# Nanobody design review: lipoate–protein ligase

The target was a lipoate–protein ligase from the TACK group, possibly a single domain of it.

Target sequence: MKVIRSKAGKTLEIRLELDGNLIKEVEISGDFMVFPSDAIEELERKLKGRALGEHEGVVREVLRKAELVGITEDDIIDAIWDVAGS

Starting nanobody, numbered sequentially: QVQLVESGGGLVQAGDSLRLSCAASGRTDSISHMGWFRQAPGKERERVASIEWSSGITDYADSVKGRFTISRDNAKRTLYLQMNTLKPEDTAVYYCAALDENAQFYWGQGTQVTVSS

Predicted starting complex, target first:
Amino acid sequence: MKVIRSKAGKTLEIRLELDGNLIKEVEISGDFMVFPSDAIEELERKLKGRALGEHEGVVREVLRKAELVGITEDDIIDAIWDVAGS
Amino acid sequence: QVQLVESGGGLVQAGDSLRLSCAASGRTDSISHMGWFRQAPGKERERVASIEWSSGITDYADSVKGRFTISRDNAKRTLYLQMNTLKPEDTAVYYCAALDENAQFYWGQGTQVTVSS
């Protein structure tokens, strides 16, 4: 688990479990807001089973229809890369 | 193991273009993704652009979309970043990175890009 600071200064926490290069579990939290409120849970569900790196496209697709406040899609994509590379 | 060497950085004026290159060597046959990251003084490292090696699918940070283009030459094992319409906020050390099939990261030493106004 890593706590990552977004470019807007908000806190973004990522817990990532990998099985090889596959995402086994991912938890995304922080002091940002998202609308609809369940968009992050949908993202977590859609990321499970995907290869690391594919998360870029999944984040873009799931959050295209959502509104993020305090973080961006890039922040989430980058945070997952950072946690995986630590 | 994989070794990455960046080149092509320099000092340019706002509005100019630069092309960065990254030569990959060693055990490159298991690389799944490559990308460019940058770090400005006092800032955290951020992703600029990435490419899924086998498919060629790309992704760009919002701050560079429409200005930067990532590409690869599979035969030369070389990654490129074409940077057009450079702005002072693009000033950073640019790093090439690679990810293999075991989720192991490899990093280059970086090349400085400085954009003056």

All structures and binding effects here were predicted from computer models, not measured.

## CDR2

The first trial was S55G, in a binder with no reliable pose and so no known contacts. With S55G in place, predicted binding stayed about level. The glycine made no consistent contact with the target, and the parent sequence was kept.

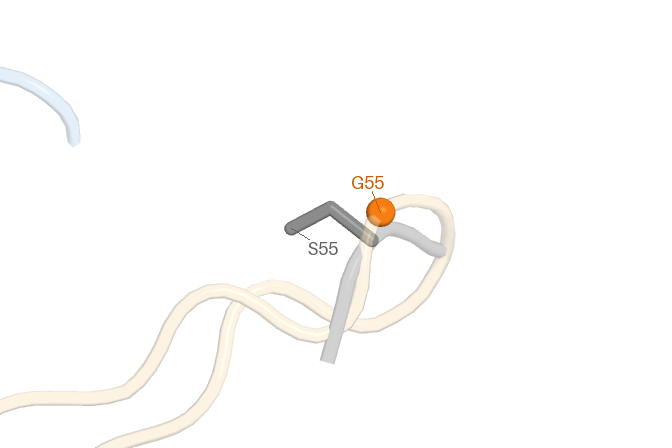
S55G, with no target residue close enough to draw; close-ups show the old side chain in gray, the new one in orange and target residues in blue. Throughout, dashed lines are the polar contacts of just the one model drawn; the discussion ignores those that don't recur across predictions.

D59E lengthened an acidic side chain that likewise had no established partner. Predicted binding got worse. The pose remained uncertain, leaving no contacts to explain the decline, and D59 stayed.

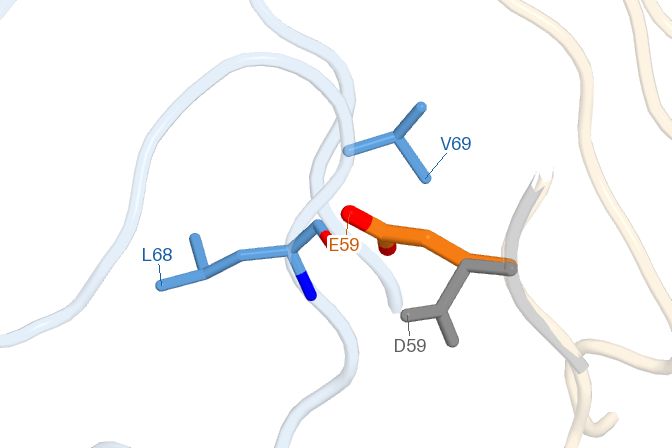
D59E near target L68 and V69, with the old binder laid onto the new pose.

E52Q exchanged another acid without known contacts for its neutral amide. For E52Q, predicted binding was higher, and this variant became the parent sequence. The binder now had a defined pose, with Q52 grazing target G53 and E54. Removing a negative charge beside that glutamate probably relieved repulsion.

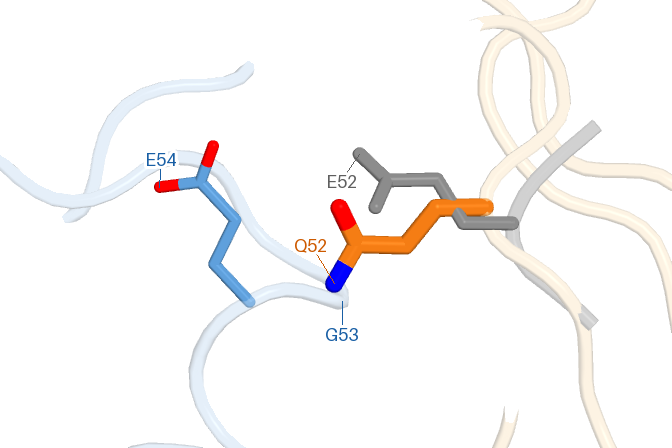
E52Q beside target G53 and E54.

## CDR3

F105L replaced a ring that lay against target W81, A84 and G85. Carrying F105L, the binder formed a weaker predicted interaction than the parent sequence did. No reliable pose emerged, perhaps because leucine could not cover this helical surface as a flat aromatic ring could. F105 was retained.

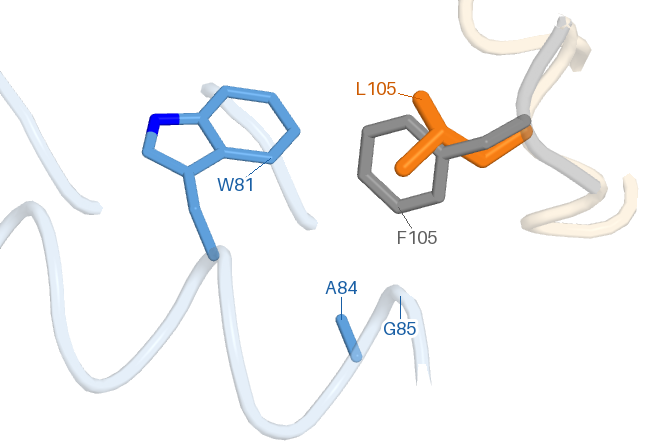
F105L with target W81, A84 and G85.

D100R reversed the charge of a residue that only brushed target N21. With D100R in place, predicted binding fell sharply, and the substitution was dropped. The model no longer settled on a pose. So light a contact did not explain the loss, though arginine's bulk or charge may have disturbed the loop.

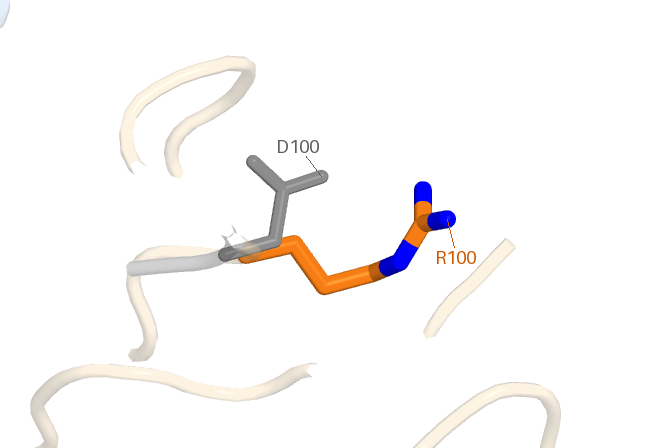
D100R laid onto the earlier pose, with no target residue close enough to draw.

L99I moved the branch point of a side chain nestled against target L52 and W81. Predicted binding got better, and I99 joined Q52 in the parent sequence. Isoleucine kept the contact with target W81 but lost L52, while binder framework residue R47 lost its packing against target I77. The contacts therefore did not account for the gain.

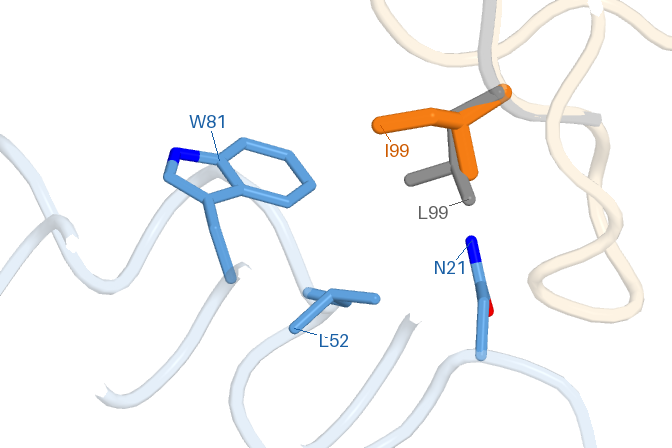
L99I with target N21, L52 and W81.

## CDR2 and CDR3 at the target helices

D59A removed a carboxylate that, in the current pose, formed a salt bridge with target R60. The aspartate also rested against target E56 and lay close to the like charges of both E56 and D74. For D59A, predicted binding was far lower, so D59 stayed. The alanine variant had no dependable pose, suggesting that the salt bridge outweighed the nearby repulsion.

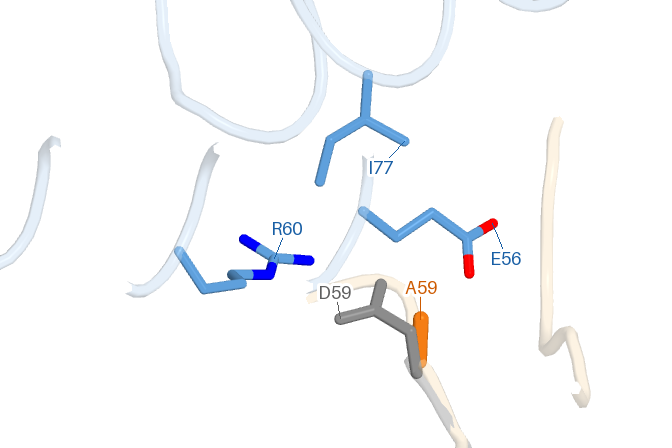
D59A laid onto the earlier pose, with target E56, R60 and I77.

I99V trimmed one carbon from the side chain touching target W81. Carrying I99V, the binder formed a weaker predicted interaction than the parent sequence did, and I99 was kept. The pose changed, placing valine against target M33 and V69. Valine may have been too short to hold the original arrangement against the tryptophan.

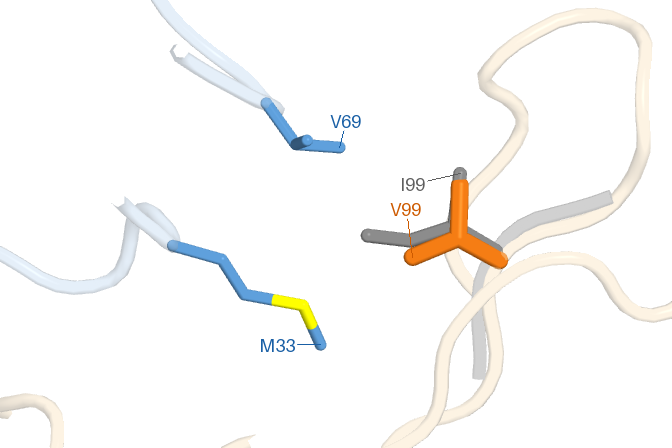
I99V with target M33 and V69, the old binder laid onto the new pose.

## CDR1 and the neighboring loops

H33I altered a CDR1 histidine that packed against target G53 and W81 and hydrogen-bonded to target E56. With H33I in place, predicted binding fell, and the parent sequence stood. Isoleucine preserved both packing contacts, and binder R47 regained target I77, but the hydrogen bond was gone. The position probably needed a donor for E56 as well as a surface to pack with.

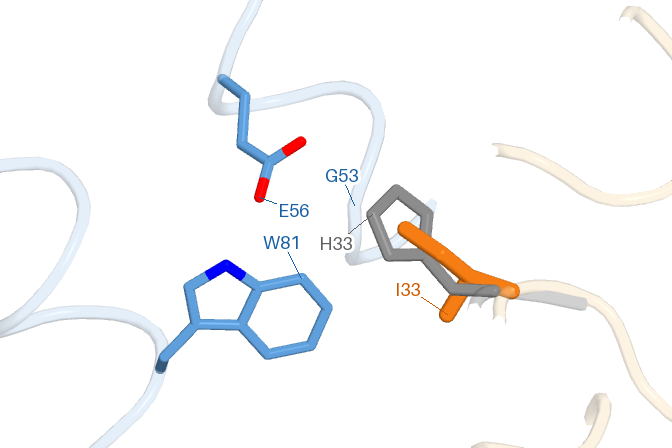
H33I with target G53, E56 and W81.

S50H put a ring in place of a small CDR2 hydroxyl that also hydrogen-bonded to target E56. Predicted binding got much worse, and S50 was retained. The binder had no reliable placement. Histidine can donate a hydrogen bond, but it was probably too large to do so from the serine's position.

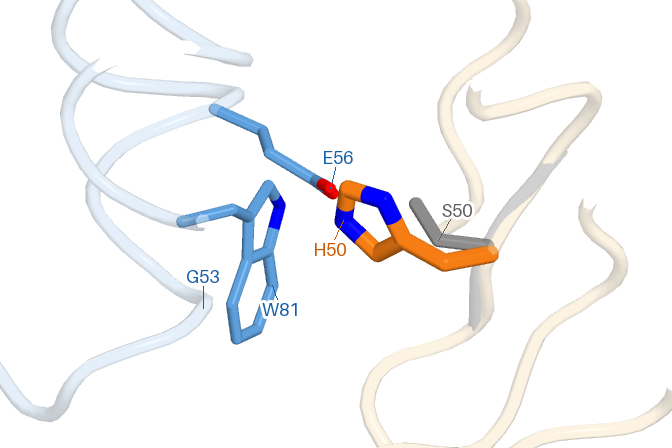
S50H laid onto the earlier pose, with target G53, E56 and W81.

Q52H changed the binder glutamine, which by now packed against target E54. For Q52H, predicted binding was much lower, so Q52 remained. No convincing pose was found, possibly because the shorter, stiffer histidine could not lie along the glutamate as glutamine had.

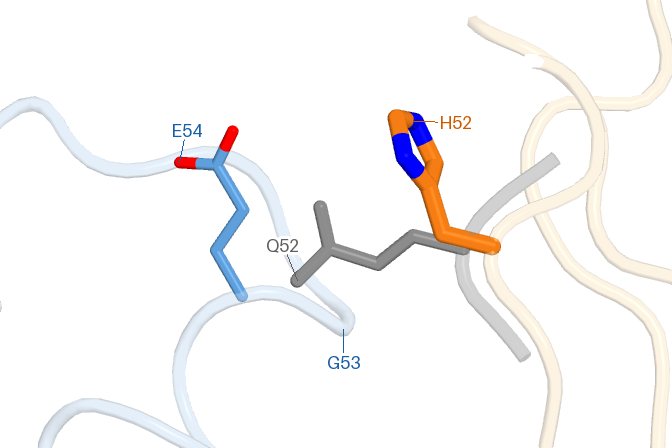
Q52H beside target G53 and E54.

F105S swapped the CDR3 ring covering target W81, A84 and G85 for a small polar group. Carrying F105S, the binder formed a far weaker predicted interaction than the parent sequence did, and the substitution was discarded. The pose became uncertain. Together with the milder loss from leucine, this suggested that the patch rewarded a broad nonpolar surface.

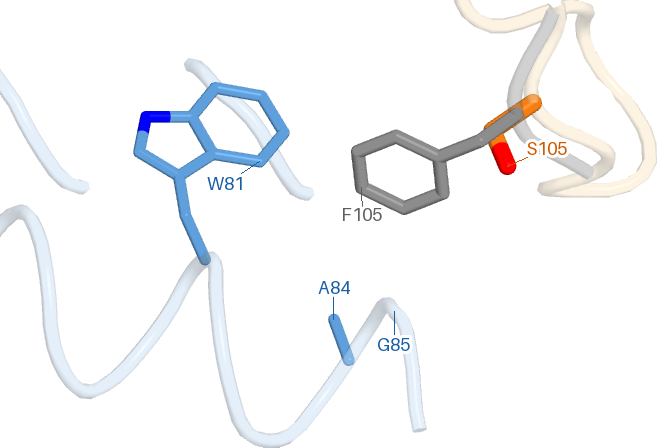
F105S laid onto the earlier pose, with target W81, A84 and G85.

Q52R introduced a positive charge where the binder glutamine met target E54. With Q52R in place, predicted binding fell steeply, and Q52 was again kept. Despite the opposite charges, the model found no dependable pose. Since glutamine also outperformed glutamate and histidine, the site seemed to prefer a neutral, flexible side chain of moderate size.

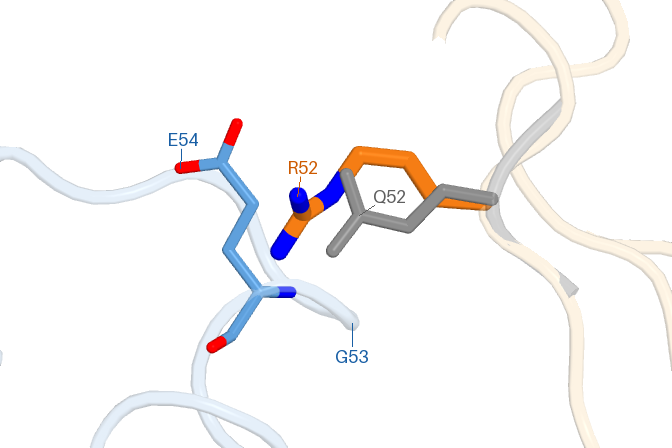
Q52R laid onto the earlier pose, with target G53 and E54.

D59Q substituted a longer, neutral amide for the binder aspartate that paired with target R60 and sat against target E56. Predicted binding got much worse, and D59 stayed. As with alanine, the pose became unreliable, consistent with a need for the salt bridge. Glutamate's earlier decline hinted that length mattered too, although that trial preceded any defined pose.

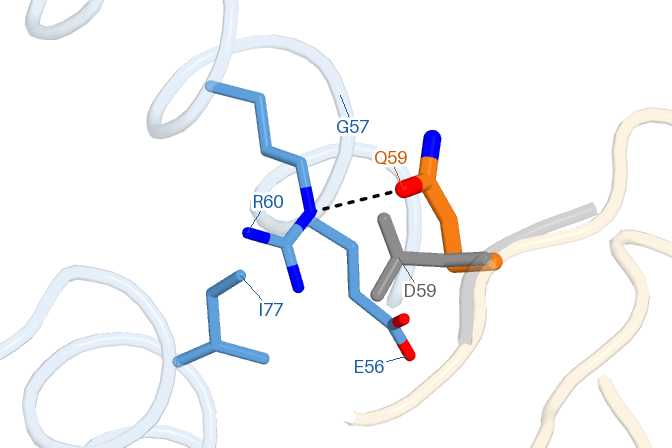
D59Q with target E56, G57, R60 and I77.

H33W enlarged the CDR1 ring that touched target G53 and W81 and hydrogen-bonded to target E56. For H33W, predicted binding was far higher, and W33 entered the parent sequence. Tryptophan kept all those interactions and added packing against E56. Its indole probably suited the site by combining the donor that isoleucine lacked with a wider face than histidine offered.

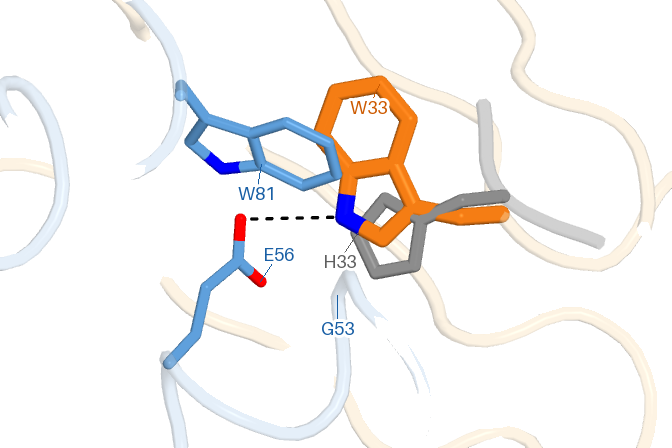
H33W with target G53, E56 and W81.

I99Q placed a polar amide at the CDR3 position that, in this parent sequence, touched both target L52 and W81. Carrying I99Q, the binder formed a far weaker predicted interaction, so I99 was retained. The variant lacked a reliable pose. Burying an amide against two hydrophobic side chains would likely cost hydration without supplying a good hydrogen-bond partner.

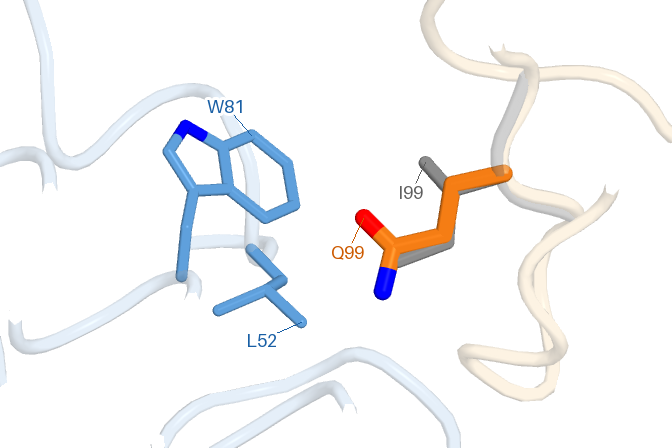
I99Q laid onto the earlier pose, with target L52 and W81.

## The resulting interface

The best design carried H33W+E52Q+L99I. Its predicted binding was far better than that of the starting nanobody, although the modelled interface was only moderately confident.

Final sequence: QVQLVESGGGLVQAGDSLRLSCAASGRTDSISWMGWFRQAPGKERERVASIQWSSGITDYADSVKGRFTISRDNAKRTLYLQMNTLKPEDTAVYYCAAIDENAQFYWGQGTQVTVSS

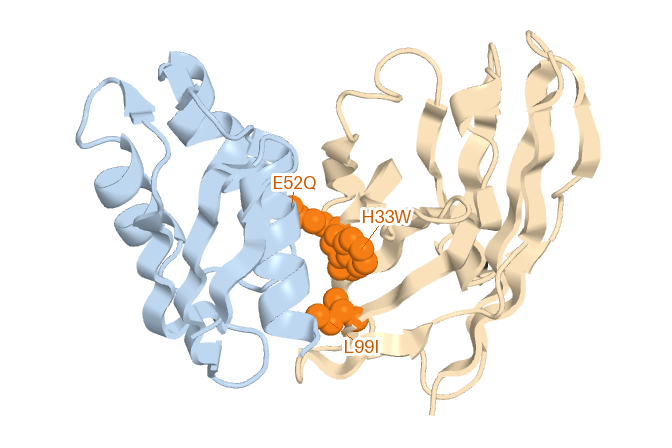
The final complex, with the target in pale blue, the binder in pale orange and the side chains that differ from the start as orange spheres.

Several modelled contacts came from binder residues that were never varied, so their importance remained untested. In the framework, R47 formed salt bridges with target D74 and D78 and packed against I77, while Y60 and D62 made backbone hydrogen bonds with target R60 and D74, respectively. In CDR3, E101 and A103 met target N21.

The predictions favored a binder that surrounded target W81 with hydrophobic side chains and supplied hydrogen bonds to target E56. Binder position 33 did both, best as tryptophan. Position 99 preferred isoleucine to leucine, and position 105 preferred the aromatic phenylalanine. Along the polar part of the interface, the models favored a small serine at binder position 50 for target E56, a neutral glutamine at 52 against target E54, and aspartate at 59 to pair with target R60.

They disfavored smaller or polar replacements at binder positions 99 and 105, loss of the donor at 33, bulk at 50 and removal of the charge at 59. Arginine fared poorly in the models at both 52 and 100, so the target's acidic residues were not in themselves a reason to add positive charge.